# Designing an antibody Fv against a Myxococcota glutaredoxin

The site on this glutaredoxin from Myxococcota posed a problem of mixed chemistry. Acidic and basic side chains lay among aromatic rings, threonines and the two ends of the chain, so a binder had to cover greasy surface while finding partners for polar groups close by.

Target sequence: MKLALYKYDTCGYCARVLRTIRSMGLEDRIELRDVLRDPARREELFEARGRGTVPVLRIEDDAGAVRWMGESRDIVTWLETTFG

Starting Fv: VH: EVQLVQSGAEVKKPGESLKISCQAFGYTFTNYRMEWIRQMPGQGLEWIGLIRTWNGKINYNENFKGQATLSADKSSSTAYLQWSSLKASDTAMYFCARLGLLTHPSGALEYWGQGTMVTVSS VL: DVVMTQTPLSLPVTPGEPASISCTSGQSLVRSDGNNYLHWYLQKPGQSPKLLIYKASNRFSGVPDRFSGSGSGTDFTLKISRVEAEDVGVYFCSQQVKRPYTFGQGTKLEIK

Predicted complex (target, then binder):
């Protein structure tokens, strides 16, 4: 399973998700992809969702199926119900 | 396909200890926590606790702290429930269970082991 | 602990007739994503519980459309529009908002 969070440093909603990741000790399980520092990551996000809004959690399961989850509230709830 | 296979039924006397296994198949064991539930004969379901298989951290139902011990062995993809000093009232079916797919989250326990019947009688 | 109360505890039903089971929680089951983390399980005789309805109203894969869930906050209902013989078993509601996760007492559905 692979997890990636699309974010940028000054994003307030991203900060909420990042605090949850830290409080749950999930830093080693979730790759951070900065959409302002890395244009390839911004391009990936646009290709997948049709827009660059962050935060977005990319969830790839063991079978290779991918889900793109937006909205900080949804991401936080998913982290808590999955890993809490 | 995801499958949870539990160890076989056990008959115990009061004061003896118990160790039940739950072996996971068809998925990466360390991607999902394992939860344990018991069911006394003719009664409802009680949540015992959960273990995070990736780091070994546990949450217990307070009613079972000091009696139940959860563990996990990453190398064998197996979770364990241990129970110290069994009483007749610990007679129950014991289940392990796992959440559904992370990409399609129901938030519910979708996969259950077949159950391990434990009978405690003198 | 969040107390989950089911009514009725025994539900004899004539085949083809509707059935309804109530589940009430001692606290709101809404999480920050706006969803109610209330789930329904069916345990057929001799089997492990199986998920029927998740997040109050969503049918799990393979569950017939005669099963429906409704409600929000603290009051929830499971309905079976036309009971069939294969629906026999014990129905449990469950909350997954606050540990310890808790279940209703169960509703035993039987054919008259």
């Amino acid at each position: 399973m692979k997890l990636a969070l699309y974010k940028y440093d000054t994003c307030g909603y991203c900060a909420r998700v990042l605090r949850t990741i830290r409080s749950m000790g999930l830093e080693d399980r979730i790759e951070l992809r900065d959409v302002l520092r890395d244009p390839a990551r911004r391009e990936e996000l646009f290709e997948a969702r049709g827009r660059g809004t962050v935060p977005v959690l990319r969830i790839e399961d063991d079978a290779g199926a991918v889900r793109w989850m937006g909205e900080s509230r949804d991401i936080v709830t998913w982290l808590e119900t999955t890993f809490g | 396909e995801v499958q949870l296979v539990q160890s076989g039924a056990e008959v115990k006397k009061p004061g003896e200890s118990l160790k039940i296994s739950c072996q996971a198949f068809g998925y990466t064991f360390t991607n999902y926590r394992m939860e344990w539930i018991r069911q006394m004969p003719g009664q409802g379901l009680e949540w015992i606790g959960l273990i995070r298989t990736w780091n070994g951290k546990i949450n217990y139902n307070e009613n079972f702290k000091g009696q139940a011990t959860l563990s996990a062995d990453k190398s064998s993809s197996t979770a364990y429930l241990q129970w110290s000093s069994l009483k007749a009232s610990d007679t129950a079916m014991y289940f392990c269970a796992r959440l559904g797919l992370l990409t399609h989250p129901s938030g519910a326990l979708e996969y259950w082991g077949q159950g391990t019947m434990v009978t405690v009688s003198s | 602990d969040v107390v989950m109360t089911q009514t009725p505890l025994s539900l004899p039903v004539t085949p083809g007739e509707p059935a309804s089971i109530s589940c009430t929680s001692g606290q709101s089951l809404v999480r920050s994503d706006g969803n109610n983390y209330l789930h329904w399980y069916l345990q057929k005789p001799g089997q492990s519980p199986k998920l029927l309805i998740y997040k109050a109203s969503n049918r799990f894969s393979g569950v017939p459309d005669r099963f429906s869930g409704s409600g929000s906050g603290t009051d929830f209902t499971l309905k079976i529009s036309r009971v069939e013989a294969e629906d026999v078993g014990v129905y449990f509601c469950s909350q997954q908002v606050k540990r310890p996760y808790t279940f209703g007492q169960g509703t035993k559905l039987e054919i008259k």

Every statement about binding here was inferred from predicted structures, and nothing was measured. H: and L: mark the binder's heavy and light chains, each numbered sequentially, and residues without a prefix belong to the target.

## CDR-H2 and CDR-H3

Round 1 made H:L102Y in CDR-H3, where the leucine packed against M1, W78 and T82 and hydrogen-bonded to W78 through its backbone. Introducing the edit lowered predicted affinity. Tyrosine kept the same partners, so the contacts did not explain the loss, though a broad ring may have fitted less comfortably.

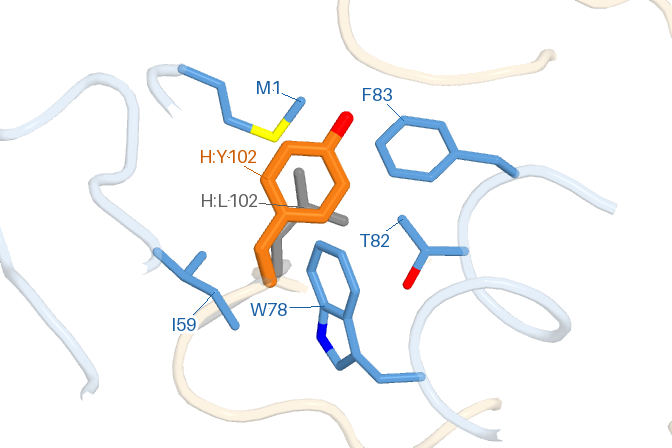
H:L102Y near M1, W78 and T82, with the old side chain gray, the new one orange and target residues blue. These views use one predicted model apiece and draw its polar contacts as dashes; only those that persist from model to model count as bonds in the text.

Round 2 tried H:T103W. The threonine lay against I59, D61 and R67 and hydrogen-bonded to the latter two. Swapped into the best design so far, tryptophan severely impaired modelled binding. No reliable complex emerged, suggesting that this spot along the target's strands suited a small polar residue.

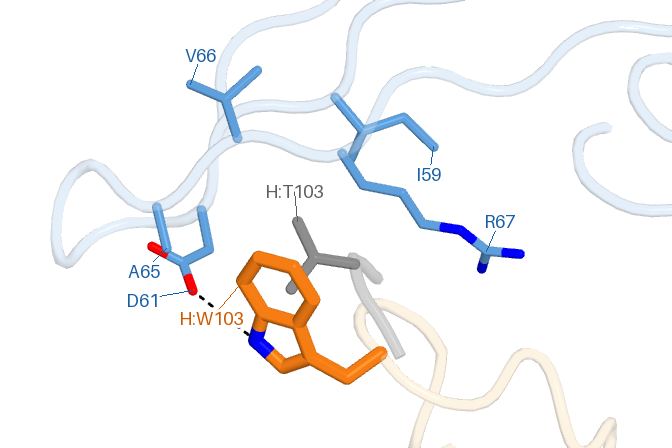
H:T103W with I59, D61 and R67.

Round 3 tested H:W54Y in CDR-H2, whose tryptophan rested on R29 and F83. The variant was predicted to bind far more loosely. Its position on the target was uncertain, but the smaller ring plausibly could not span both the arginine and the phenylalanine.

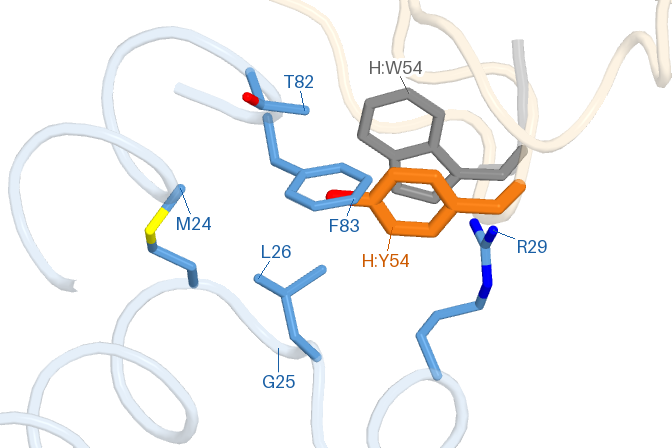
H:W54Y with R29 and F83.

In round 4, H:R52K replaced an arginine that hydrogen-bonded to the backbone of F83 and G84. The edit reduced predicted affinity. Lysine merely leaned on G84, and H:P105 lost its contact with R67. Positive charge was apparently not enough without arginine's wide, forked hydrogen-bond donor.

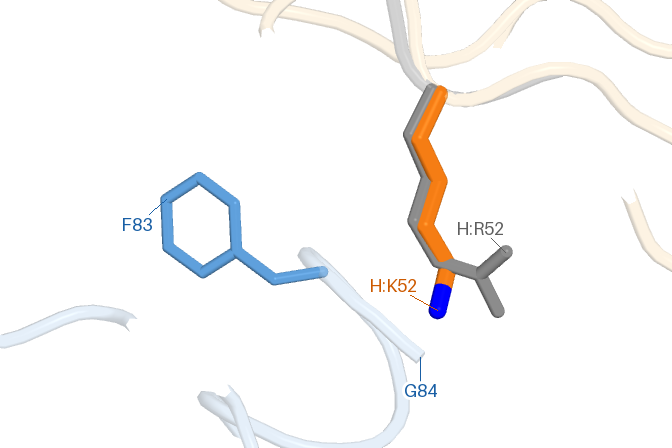
H:R52K with F83 and G84.

Round 5 combined H:R52W/H:L102F, changing that same arginine and the leucine against M1, W78 and T82. Together they badly impaired computed binding. The complex could not be modelled with confidence. Both edits echoed earlier losses, but their shares could not be separated, and the starting design stayed in place.

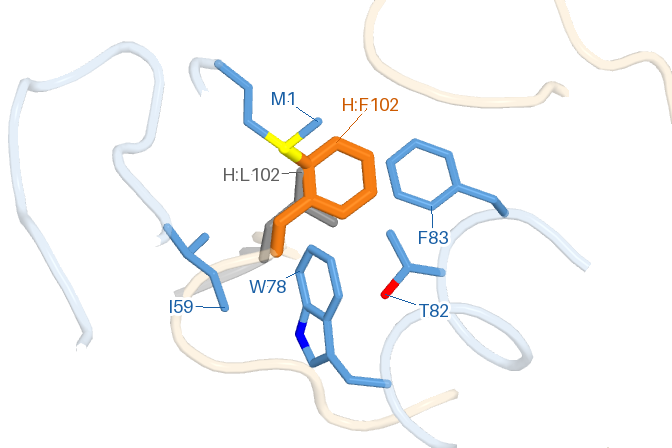
H:L102F, part of the paired edit, with M1, W78 and T82.

## CDR-L1, CDR-H1 and the CDR-L3 margin

Round 6 made L:S32E in CDR-L1, where serine hydrogen-bonded to T77 on a target helix. The variant was predicted to bind more tightly and was carried forward. Glutamate formed a salt bridge with R16 and packed against R73. Reaching this basic patch seemed to outweigh losing the serine's bond, the L:R31 salt bridge with E80 and the L:D33 backbone bond to T77.

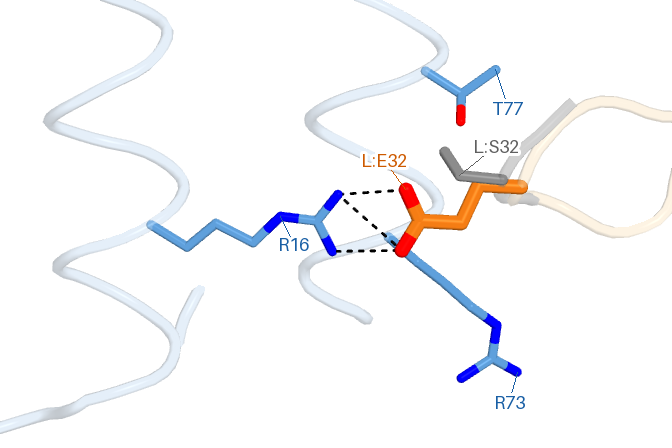
L:S32E with R16, R73 and T77.

Round 7 tried H:N31D in CDR-H1. The asparagine touched M1 and hydrogen-bonded to D62. Introducing aspartate raised predicted affinity, and the edit was kept. It still touched M1, now also hydrogen-bonding to its backbone, and formed a salt bridge with R29. These gains presumably offset the like charge of nearby D62.

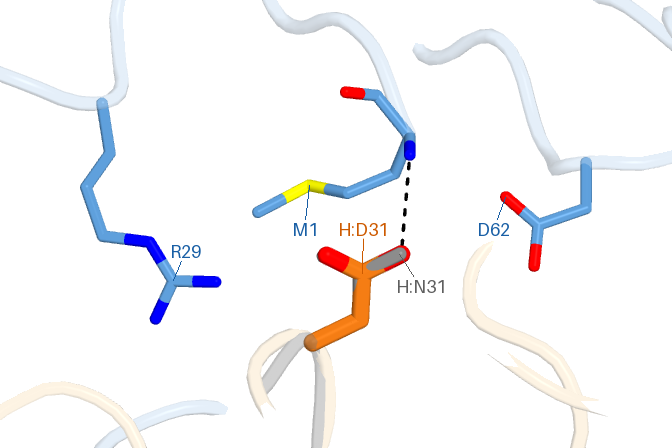
H:N31D with M1, R29 and D62.

Round 8 tested L:D33L, replacing an aspartate that lay against D74 and T77. Swapped in, leucine sharply impaired modelled binding. It touched R73 and D74 but left T77, while H:T28, H:R52 and H:T103 each lost a distant contact. Although it sat beside another acid, the aspartate may have helped seat the whole Fv.

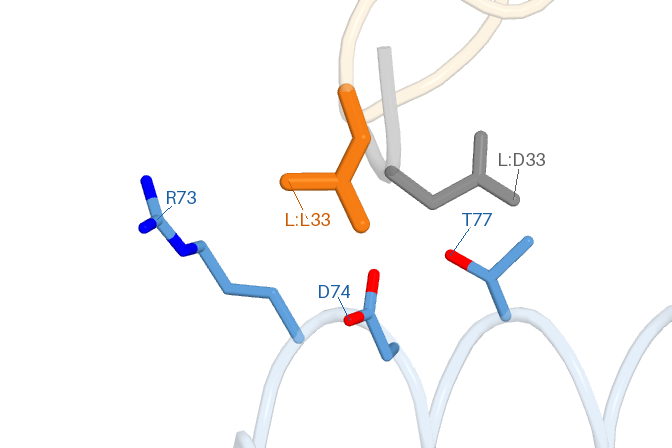
L:D33L with R73, D74 and T77.

In round 9, H:D31E lengthened the acid that engaged M1 and R29 near D62. The variant was expected to bind much more loosely. Glutamate held on to M1 but exchanged the R29 salt bridge for a backbone hydrogen bond. H:L102 picked up contact with T82, whereas H:T28 and H:T30 lost their backbone bonds to D62 and R29. The extra methylene probably displaced the loop.

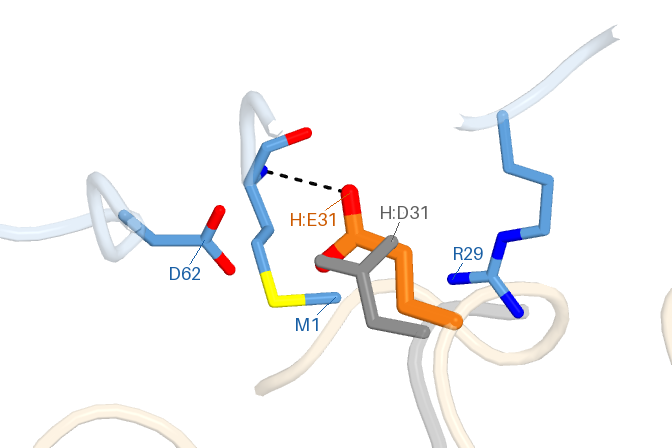
H:D31E with M1, R29 and D62.

Round 10 paired H:M34I/L:R99K. The CDR-H1 methionine had no lasting contact with the target, and the CDR-L3 arginine only grazed G84. Introducing the pair raised predicted affinity, and both edits were carried forward. Neither new residue gained a contact, and the H:D31 salt bridge with R29 disappeared. The contacts thus left the gain unexplained, and neither edit could be credited alone.

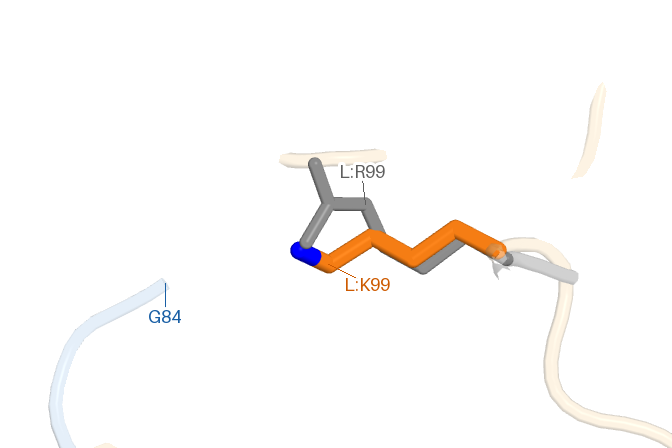
L:R99K, part of the paired edit, with G84.

Round 11 applied L:D33L to this updated design, in which the aspartate still lay against D74 and T77. The swap again greatly impaired computed binding. Leucine touched only R73, L:R31 came away from T77 and T81, and L:E32 from R73. Salt bridges returned from H:D31 to R29 and from L:R31 to E80, but did not compensate. As before, the aspartate seemed to keep other residues in position.

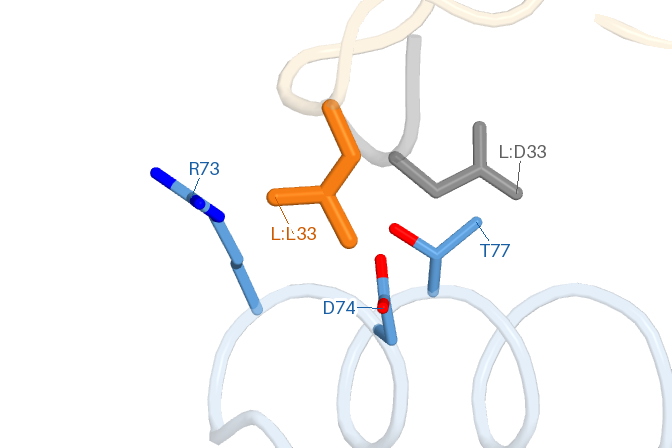
L:D33L in the updated design, with R73, D74 and T77.

## The heavy-chain loops and their edges

Round 12 tried H:L102I at the leucine contacting M1, W78 and T82. Predicted binding was about the same as for the best design so far, which was retained. Isoleucine preserved the M1 and W78 contacts and traded T82 for I59 and D61, while H:D31 regained its bridge to R29. The position appeared to accept either branched aliphatic residue.

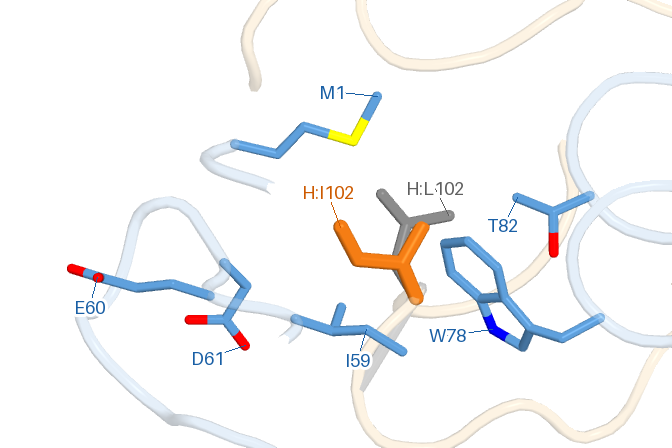
H:L102I with M1, I59, D61, W78 and T82.

Round 13 combined H:D31F/H:L99S. The aspartate engaged M1 near D62, and the CDR-H3 leucine brushed T81 and T82. Introducing both lowered predicted affinity steeply. No dependable binding arrangement was found. A ring might have crowded CDR-H1, or serine might have left CDR-H3 less supported, but the pair could not distinguish these causes.

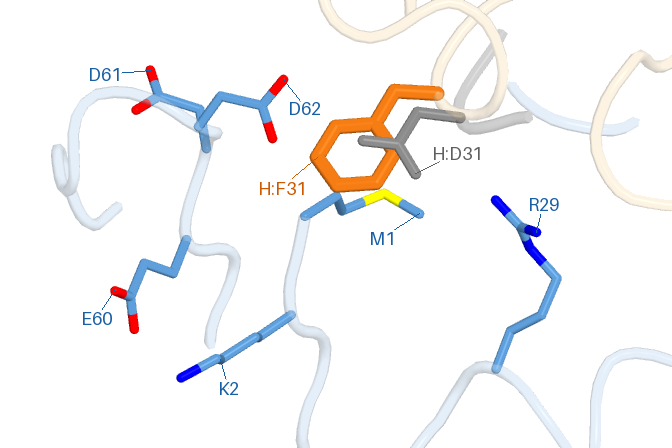
H:D31F near M1, R29 and D62, with the variant laid onto the earlier design's pose.

In round 14, H:R52G removed the side chain that bonded to the F83 and G84 backbone. The swap weakened modelled binding. Glycine made no lasting contact, and although L:K99 now hydrogen-bonded to the G84 backbone and H:D31 bridged to R29, these evidently did not replace the arginine's grip.

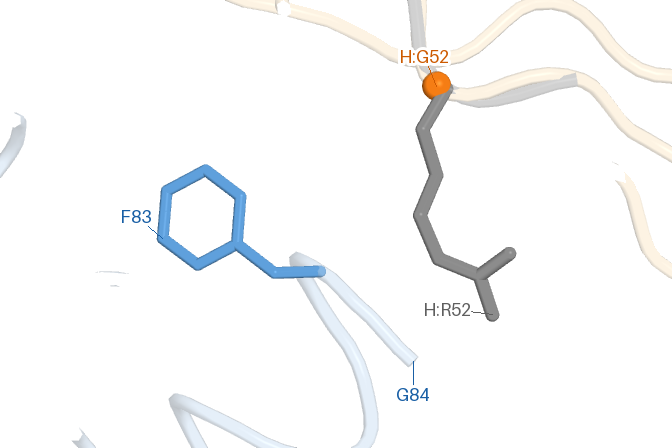
H:R52G with F83 and G84.

Round 15 tested H:T30P/H:P105E. The threonine bonded to R29 through its backbone, and the CDR-H3 proline lay on R67 and W78. The variant was predicted to bind more loosely. H:P30 only skimmed R29, though H:D31 gained a backbone bond to it, and H:E105 formed a salt bridge with R67 but left W78. Either the lost contacts or altered loop shapes could have been responsible.

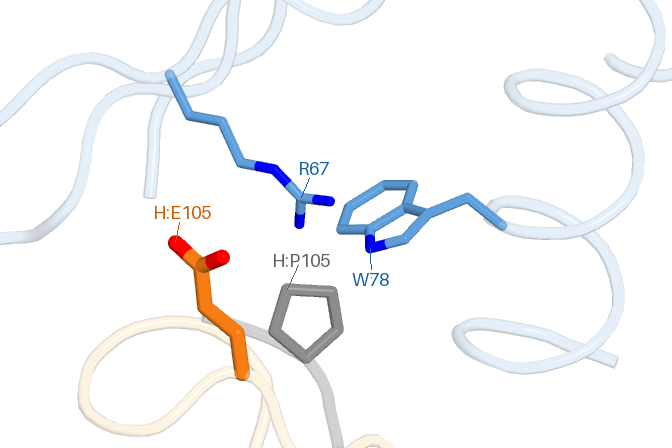
H:P105E, part of the paired edit, with R67 and W78.

Round 16 paired H:Y27Q/L:K99R, changing a CDR-H1 tyrosine that skimmed D62 and a lysine that skimmed G84. Introducing them lowered predicted affinity. Both contacts stayed marginal and the bridge from H:D31 to R29 returned, so the interface offered no explanation. Restoring arginine undid part of round 10, but the tyrosine edit prevented a clean test.

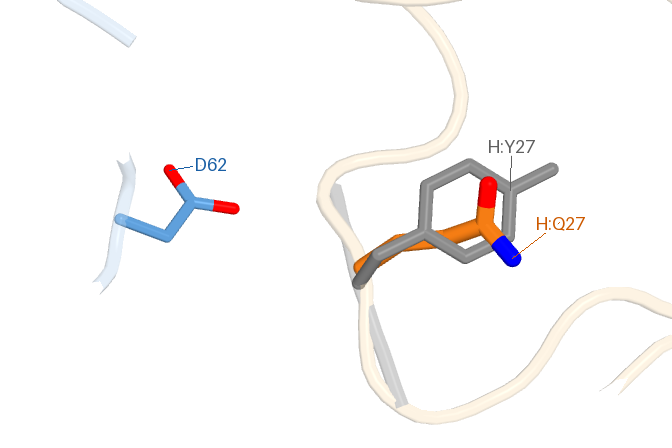
H:Y27Q, part of the paired edit, with D62.

Round 17 made H:T28N in CDR-H1, where threonine hydrogen-bonded to D62 through both backbone and side chain. The swap left modelled binding essentially unchanged and was not adopted. Asparagine kept only the backbone bond, suggesting that the hydroxyl contributed little.

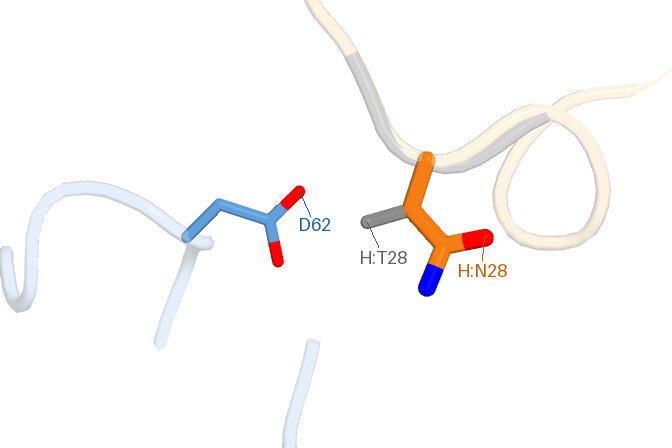
H:T28N with D62.

## The resulting complex

The best design overall came from round 10 and carried H:N31D/H:M34I/L:S32E/L:R99K. It was predicted to bind far more tightly than the starting Fv, with a confidently modelled interface.

Final Fv: VH: EVQLVQSGAEVKKPGESLKISCQAFGYTFTDYRIEWIRQMPGQGLEWIGLIRTWNGKINYNENFKGQATLSADKSSSTAYLQWSSLKASDTAMYFCARLGLLTHPSGALEYWGQGTMVTVSS VL: DVVMTQTPLSLPVTPGEPASISCTSGQSLVREDGNNYLHWYLQKPGQSPKLLIYKASNRFSGVPDRFSGSGSGTDFTLKISRVEAEDVGVYFCSQQVKKPYTFGQGTKLEIK

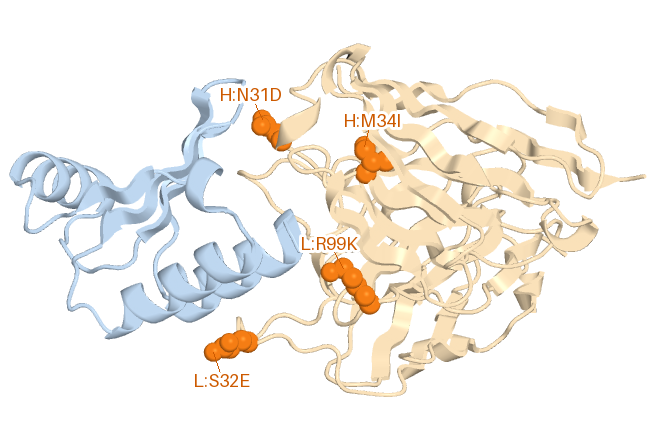
The whole final complex, with the target pale blue, the binder pale orange and side chains that differ from the start as orange spheres.

## What this target wants from a binder

On the heavy chain, the predictions favored tryptophan at H:54 against R29 and F83, and arginine at H:52 for the backbone of F83 and G84. They preferred leucine or isoleucine to tyrosine at H:102, over M1 and W78, and small, polar threonine to tryptophan at H:103, beside D61. H:R33 and L:Y37 also held the region around T81, but were never varied.

Acids were favored where length and placement suited: glutamate at L:32 to reach R16, aspartate at H:31 beside M1, and the original aspartate at L:33 against D74 and T77. H:28 tolerated threonine or asparagine, while H:I34 and L:K99 were supported only as a pair.

The predictions argued against adding aromatic bulk at H:102 or H:103, shrinking H:W54, replacing H:R52, lengthening H:D31 or putting leucine at L:33. An extra salt bridge was a poor guide by itself, since several variants gained one and were still predicted to bind more weakly.